# Side-chain swaps in a nanobody against HigA

The target is a HigA-family addiction module antidote protein from Oceanospirillales.

Target sequence: MNMEGTIMTIKDHPHPGLILSKFLARRYITVGDLCTQMDIQSSHIENVLHGRRRIGALFAHRLCQAIGGKPQIWMRLQKRYDNAQQNPLP

Starting nanobody, numbered sequentially rather than by an antibody scheme: QVQLQESGGGLVQPGGSLRLSCAASGSSYNFGYAGWYRQVPGKERELVATIFRNGGTKFADSARGRFTISRGNAKNTVYLQMNNLKPEDTAVYYCWSLVIDDTVTDTWGQGTQVTVSS

The predicted pose of the binder on its target:
């Protein structure tokens, strides 16, 4: 059963903002760029990228309008993170 | 699966112009965040220009003022217009895109040679 040494931890389902942060850094996209392209306050974006705020539907939609892709990908990643925080393996 | 095909490279004299094109495979593919890198033999690839899906652009210092980046009307093509070319612009130019499908991945074209020589 799920003992500490065999259980996939919260780090196996990272906050989707941390995933986004890595992609942005690799491609020279700044918080300022996203603020302009998404019309979302920089503090909101920073909180998401540092894992302090959820990626909600509005954020996901506007992110994909700026960089492409499907909002559902980001929302699925957020749901996985939320579930891991709420329901550790039995 | 997305594939990128560059075209428009070639030999040009200093001061000349070239227009590079990048076409994505697949009739429904739309470029998201995309751009152009270049590589001189023996050096690492360097950023030249990028474009957001909404049209915002960024340029390396070496390209600013001489190059422009744009999308085609169908949004499955990205262009790099290079003006006032210099010998130091000689490189292989690579199209790049962030492909967001069921995953988030980078994709690169095969490259097109640009040679600026008197």
């Amino acid at each position: 059963m799920n003992m500490e040494g065999t259980i996939m931890t919260i780090k196996d389902h990272p906050h989707p903002g941390l995933i986004l942060s890595k992609f942005l850094a690799r491609r020279y996209i700044t918080v300022g760029d996203l603020c302009t392209q998404m019309d979302i306050q920089s503090s909101h974006i920073e909180n998401v990228l540092h894992g302090r705020r959820r990626i909600g539907a509005l954020f996901a939609h506007r992110l994909c309008q700026a960089i492409g892709g499907k909002p559902q990908i980001w929302m699925r990643l957020q749901k996985r993170y939320d579930n891991a925080q709420q329901n550790p393996l039995p | 699966q997305v594939q990128l095909q560059e075209s428009g490279g070639g030999l040009v004299q200093p001061g000349g112009s070239l227009r590079l094109s990048c076409a994505a495979s697949g009739s429904s593919y739309n470029f998201g965040y995309a751009g152009w890198y270049r590589q001189v033999p023996g050096k690492e690839r360097e950023l030249v220009a990028t474009i957001f899906r909404n049209g915002g652009t960024k340029f390396a210092d070496s390209a600013r003022g001489r190059f422009t980046i744009s999308r085609g009307n169908a949004k499955n093509t990205v262009y790099l217009q290079m003006n006032n070319l210099k010998p130091e612009d000689t490189a292989v130019y690579y199209c790049w895109s962030l492909v967001i499908d069921d995953t988030v991945t980078d994709t690169w074209g095969q490259g097109t040679q640009v040679t600026v020589s008197s």

All structures and binding effects described here come from computation, not from measurement.

## Trial 1: K58->W, L98->Y, T103->L

With K58->W, L98->Y and T103->L, predicted affinity fell relative to the parent sequence (the best design so far, here the starting one). The binder's K58 had formed a salt bridge with target D33, which tryptophan cannot do, and its L98 had rested against target F23 and I67. The variant could not be placed reliably, leaving the cause uncertain.

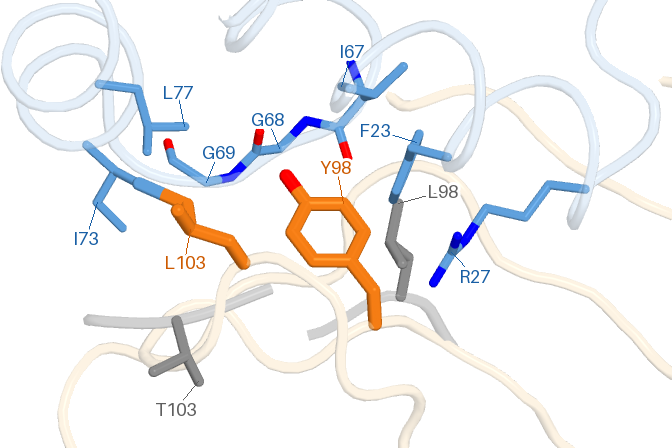
L98->Y and T103->L near target F23, I67 and I73, with old side chains gray, new ones orange and target residues blue. In every panel, a dashed line is a polar contact in that particular model; only those that persist from model to model count as bonds in the text.

## Trial 2: G32->H, K58->N, W96->E

Swapping G32->H, K58->N and W96->E brought a large predicted loss. No dependable pose emerged. Asparagine lacks the charge that paired binder K58 with target D33, glutamate lacks the broad ring that binder W96 laid against target R27, and histidine may have crowded target I67 and G68.

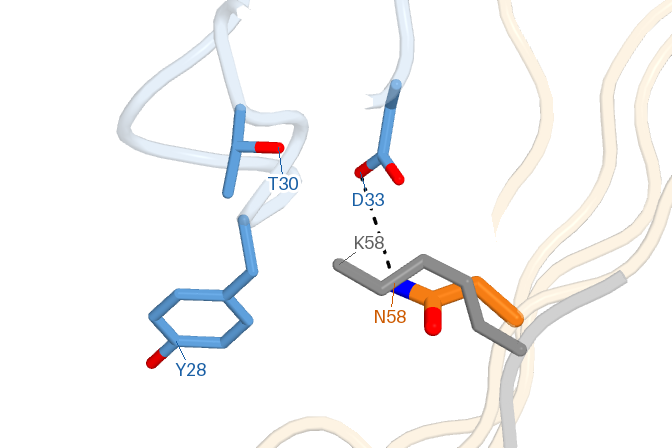
K58->N beside target Y28, T30 and D33.

## Trial 3: L98->I, I100->V

Computed binding held about level after L98->I and I100->V. In the binder's CDR3 loop, I98 still met target F23 and I67, while the shorter V100 kept target G69 and I73 but lost I67. This hydrophobic patch apparently tolerated modest reshaping, but the parent sequence stayed.

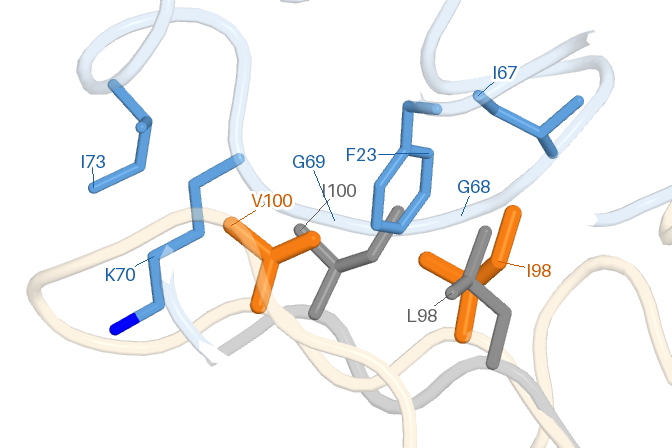
L98->I and I100->V near target F23, I67 and I73.

## Trial 4: R53->E, D102->P

Predicted affinity fell sharply with R53->E and D102->P. Binder R53, in CDR2, had hydrogen-bonded to the backbone of target C64 and A66 at a helix end, where exposed carbonyls tend to disfavor negative charge. Proline could also have distorted CDR3. Without a trustworthy pose, both explanations remained tentative.

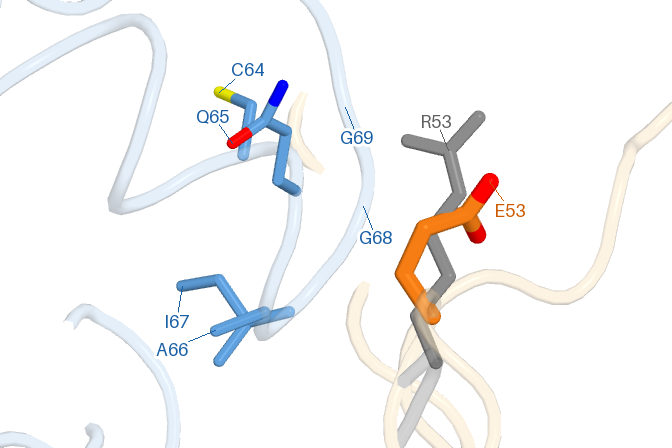
R53->E beside target C64, Q65 and A66.

## Trial 5: Y33->Q, N54->S

The pair Y33->Q and N54->S sent computed binding down and left the binder's placement unresolved. Its Y33, in CDR1, had lain against target R27, I29 and I67, a largely hydrophobic setting that glutamine may suit poorly. Serine may also have been too short to repeat binder N54's hydrogen bond to the target Q37 backbone.

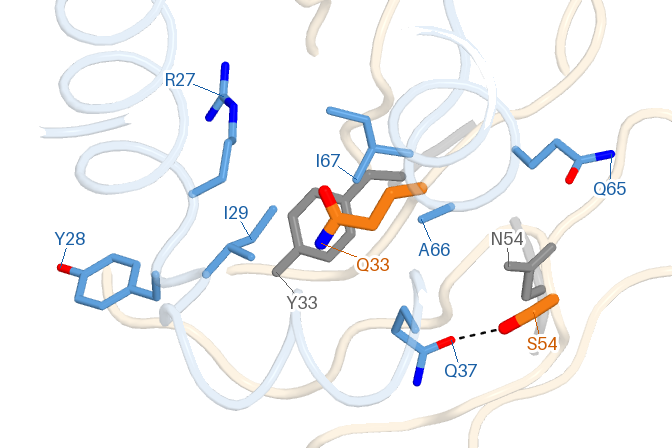
Y33->Q and N54->S near target I29, Q37 and I67.

## Trial 6: G32->A, R53->K

A large predicted loss followed G32->A and R53->K. Binder G32 had only grazed target I67 and G68, so an added methyl might have crowded them or altered the loop. Lysine kept binder R53's charge but offered fewer hydrogen-bond donors. No reliable complex was available to tell these effects apart.

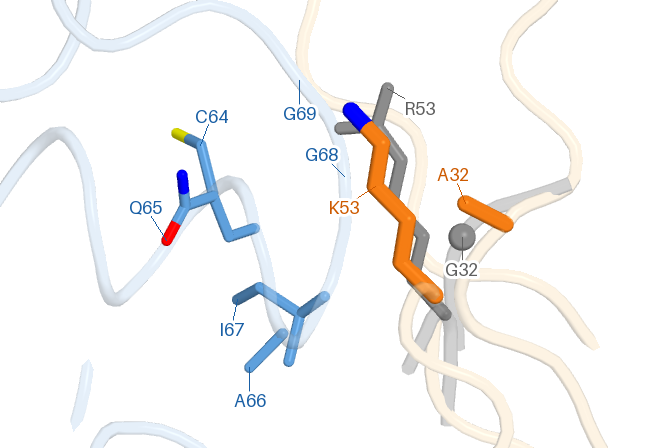
G32->A and R53->K near target C64, I67 and G68.

## Trial 7: G32->P, Y33->F

G32->P with Y33->F left predicted affinity essentially unchanged, and neither was kept. Binder P32 settled against target G68, so glycine was not indispensable. Binder F33 retained target I29 and I67 but lost the hydrogen bond to the target R27 backbone. The binder's framework Y37 picked up that bond, perhaps compensating.

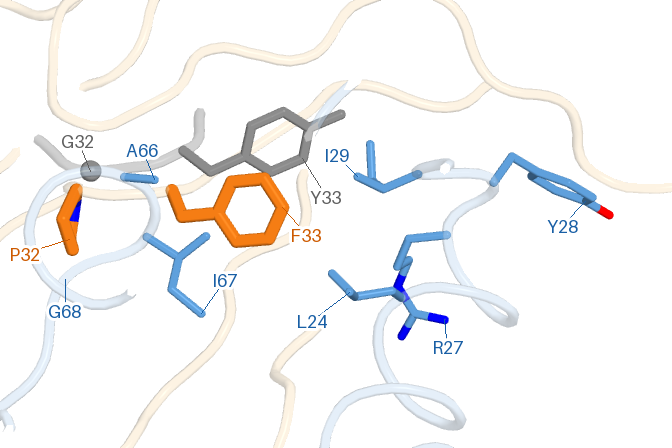
G32->P and Y33->F near target R27, I29, I67 and G68.

## Trial 8: Y33->L, T103->G

Computed binding went up sharply with Y33->L and T103->G, making this the parent sequence. Binder L33 gave up target R27, kept I29 and I67, and reached F23, while binder Y37 and W108 came to rest on R27. Leucine plausibly fitted this hydrophobic site better than a ring. Binder position 103 made no lasting contact before or after, but glycine could have helped CDR3 bend.

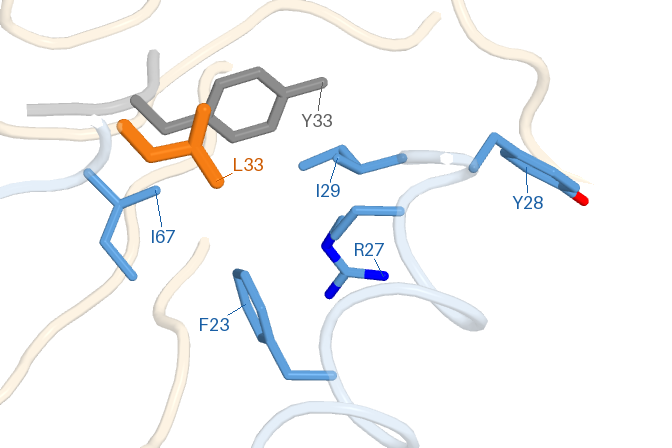
Y33->L among target F23, R27, I29 and I67.

## Trial 9: L33->Y, R53->L

Predicted affinity fell with L33->Y and R53->L. Binder Y33 regained its hydrogen bond to target R27 but lost F23. Binder L53 kept the backbone bond to target A66 while losing the bond to C64 and its packing against A66 and G68. Restoring a hydrogen bond evidently did not offset the other changes.

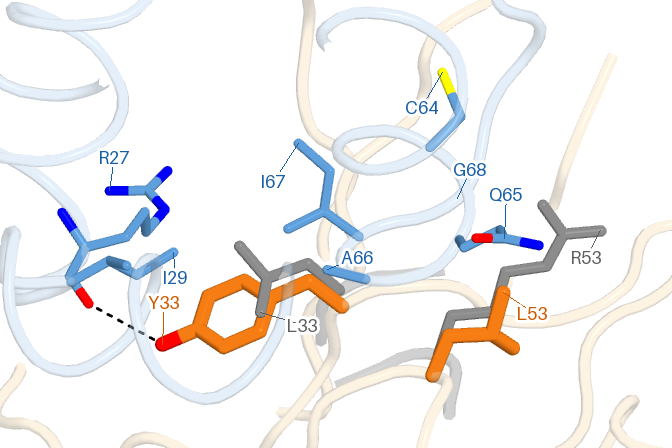
L33->Y and R53->L near target R27, C64 and I67.

## Trial 10: G56->Q, I100->N, V104->I

Together, G56->Q, I100->N and V104->I produced a predicted loss. Polar N100 on the binder abandoned target I67, G69 and I73, and binder I104 kept target W74 but lost I19. New links from binder Q56 to target Q37 and binder D101 to target K70 apparently could not repay the lost hydrophobic contact.

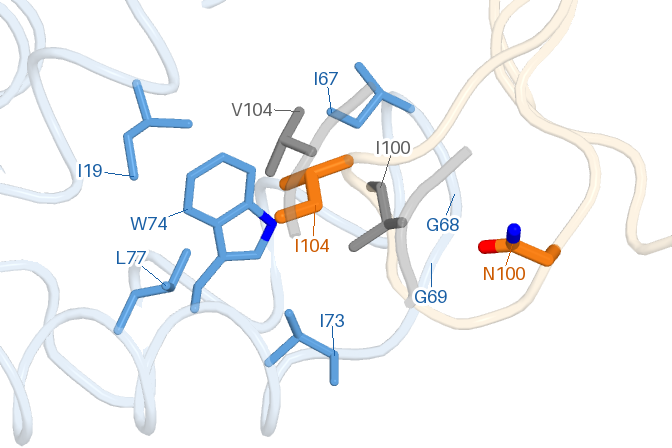
I100->N and V104->I near target I19, I67, I73 and W74.

## Trial 11: L98->E, D101->E

After L98->E and D101->E, computed binding went down steeply. Binder E98 still touched target F23 but lost I67, and the binder's I100 and V104 slipped off target I73 and I19, respectively. Binder position 101 had been peripheral, so a charge inside the hydrophobic patch seemed the likelier cause.

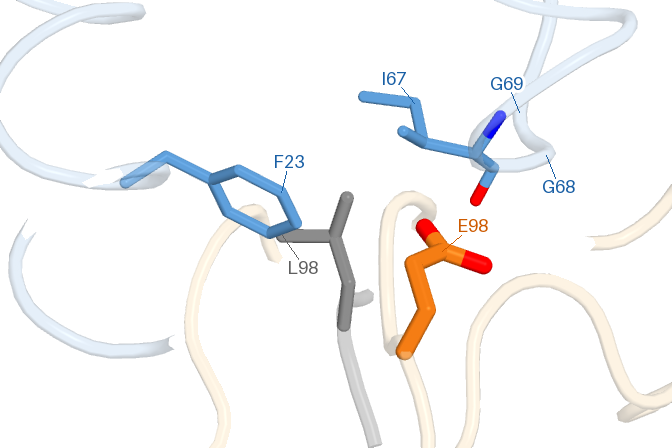
L98->E between target F23 and I67.

## Trial 12: F52->I, D101->Q

F52->I and D101->Q gave a large predicted loss. Binder F52 had spanned target I29 and Q37, whereas isoleucine reached only Q37, and two nearby binder residues, R53 and K58, also lost packing. Binder position 101 stayed marginal, which suggested that the aromatic ring's reach mattered more.

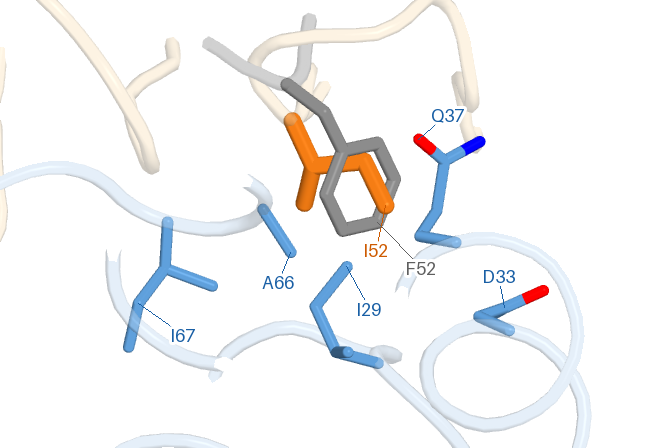
F52->I near target I29, Q37 and I67.

## Trial 13: T105->S, D106->E

Predicted affinity rose with T105->S and D106->E, and both entered the parent sequence. Binder E106 kept aspartate's salt bridges to target R26 and R27 and its contact with F23, which binder S105 just brushed. Binder F52 also regained target I67. Glutamate's extra length may have eased the charge pairing, but the contacts changed too little to explain the gain.

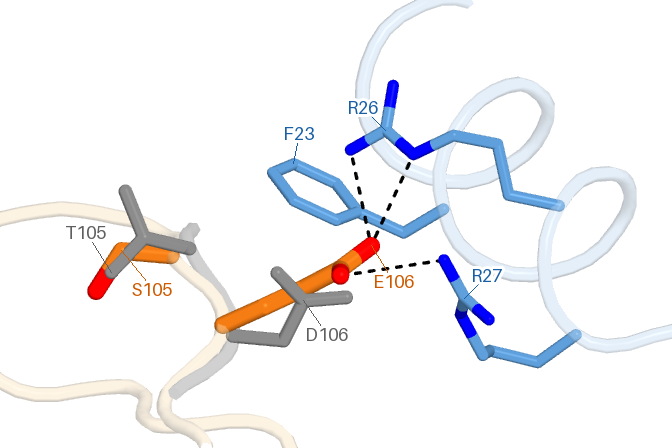
T105->S and D106->E beside target F23, R26 and R27.

## Trial 14: N54->L, E106->S

Computed binding went down markedly with N54->L and E106->S. Short, neutral S106 on the binder lost both salt bridges and target F23, and binder W108 left target R27. Binder L54 forfeited the hydrogen bond to target Q37. Polar anchors thus disappeared from two loops, and either loss could have contributed.

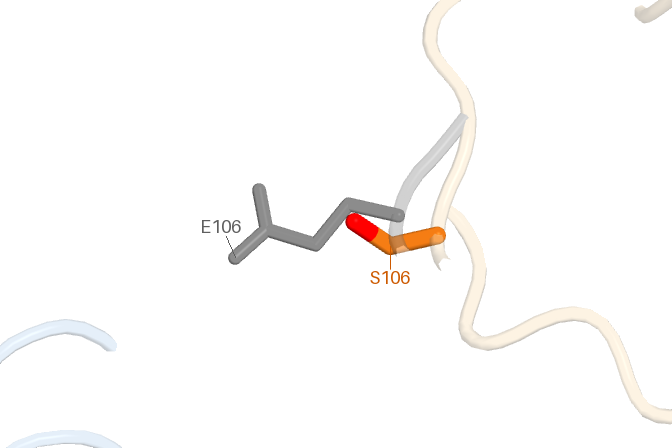
E106->S, with the old binder laid onto the new pose and no target residue near enough to draw.

## Trial 15: L33->Y, D102->G, S105->K

The swaps L33->Y, D102->G and S105->K led to a large predicted loss. Binder Y33 matched leucine's contacts, but the binder's V104, E106 and W108 lost packing against target I19, F23 and R27, respectively. Tyrosine's bulk, a looser loop at G102, or repulsion between K105 and the target's arginines might each have shifted CDR3.

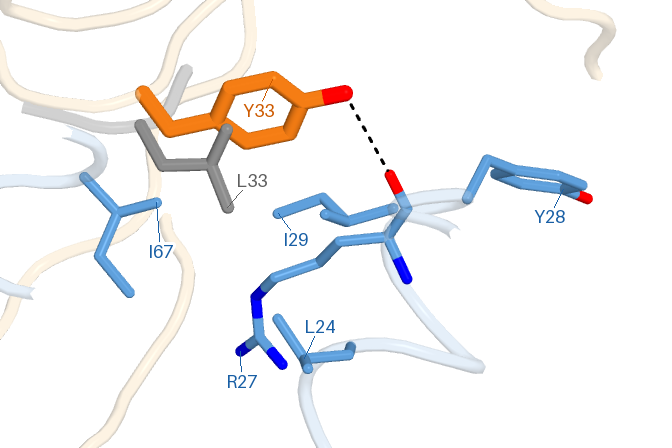
L33->Y near target R27, I29 and I67.

## Trial 16: A34->V, R53->K, I100->L

A predicted gain came with A34->V, R53->K and I100->L, which all joined the parent sequence. Binder L100 traded target I73 and W74 for G68, keeping I67 and G69. Binder K53 lost the bond to target C64, kept the backbone bond to A66 and met G68, while binder Y37 gained a hydrogen bond to target R27.

Closer cover of the target's glycine loop may have helped, as might an indirect effect of binder V34, which made no steady target contact. Lysine at 53 was therefore acceptable here, despite its part in trial 6.

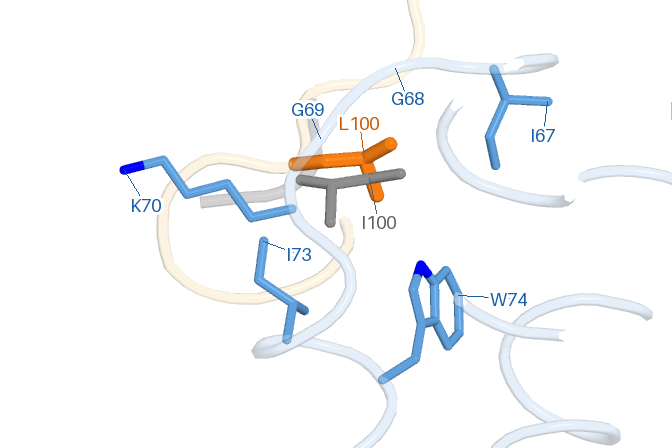
I100->L near target I67, G68, G69 and I73.

## Trial 17: G56->A, S105->G

With G56->A and S105->G, predicted affinity fell. Both binder positions only skimmed the target before and after, but binder N54 lost its hydrogen bond to the target Q37 backbone. Glycine at 56 may have allowed a CDR2 turn that positioned N54, although G105 could not be excluded as a cause.

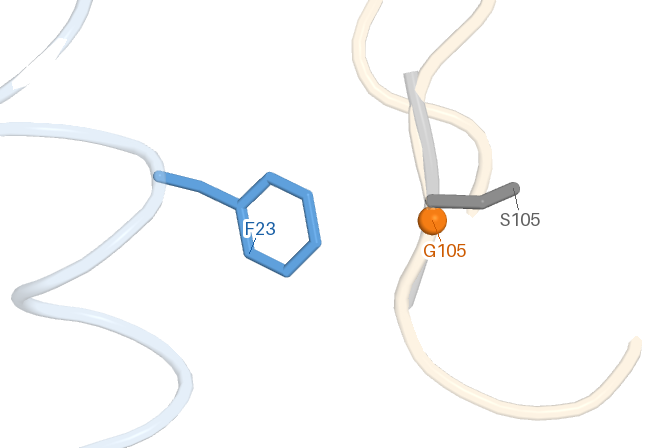
S105->G beside target F23.

## Trial 18: K53->G, L100->V

Computed binding went down for K53->G and L100->V. Binder G53 kept its backbone bond to target A66 but lost G68. Binder V100 moved from target I67 and G68 toward K70, I73 and W74, and binder D101 formed a salt bridge with K70. Those additions seemingly counted for less than covering I67 and G68.

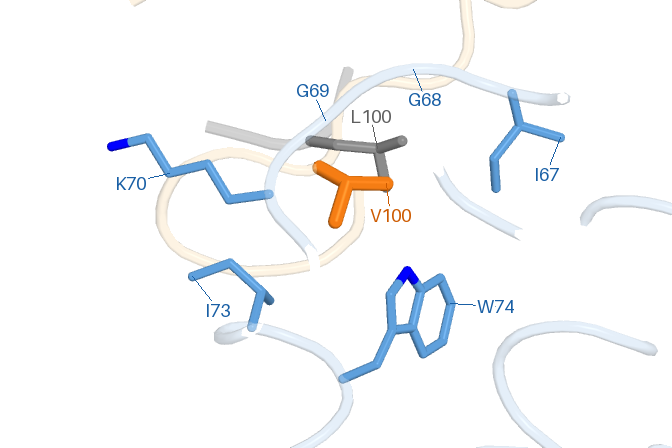
L100->V near target I67, G68, K70 and W74.

## Trial 19: L33->V, G56->R

L33->V and G56->R resulted in a predicted loss. Binder V33 held target I67 but was apparently too short to reach I29. Binder R56 lay against target T36 and Q37, yet binder N54 again lost its bond to the Q37 backbone, as it had with alanine at 56.

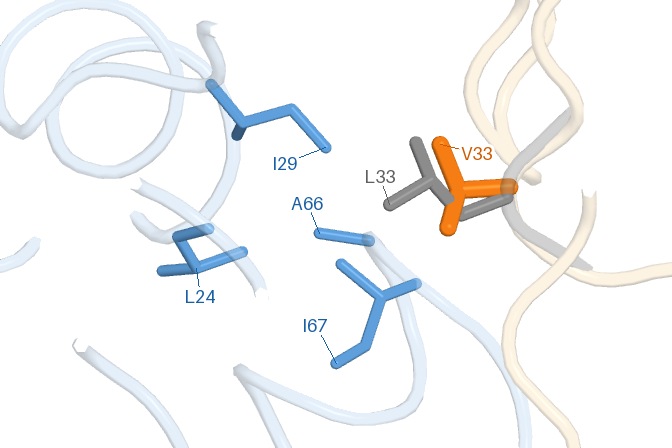
L33->V near target I29 and I67.

## The best design

The sequence from trial 16 was the best overall, with a confidently modelled interface and a large predicted gain over the start. It carried Y33->L, A34->V, R53->K, I100->L, T103->G, T105->S and D106->E.

Final sequence: QVQLQESGGGLVQPGGSLRLSCAASGSSYNFGLVGWYRQVPGKERELVATIFKNGGTKFADSARGRFTISRGNAKNTVYLQMNNLKPEDTAVYYCWSLVLDDGVSETWGQGTQVTVSS

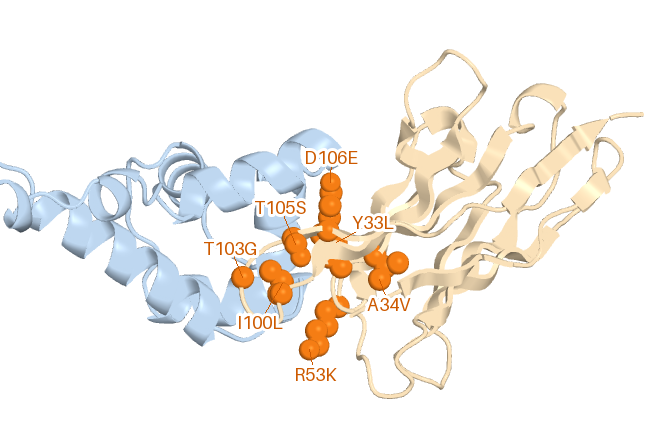
The final complex, with the target pale blue, the binder pale orange and side chains that differ from the start as orange spheres.

## What this target wants from a binder

No swap was tested alone, so these preferences are inferences. The predictions favor hydrophobic cover of target I19, F23, I29, I67 and W74 and the G68–G69 loop, supplied by binder L33, F52, L98, L100 and V104.

Around that core, they favor an acid at binder 106 for target R26 and R27, with aromatic Y37, W96 and W108 from the binder against R27. They also favor binder K58 for target D33, N54 for the target Q37 backbone, and a long basic side chain at 53 beside target A66.

The predictions argue against polar or charged side chains at binder 33, 98 and 100, a smaller residue at 52, replacing G56, and removing the charge at 58 or 106. Extra polar contacts at the rim did not rescue computed binding when hydrophobic contacts in the core were lost.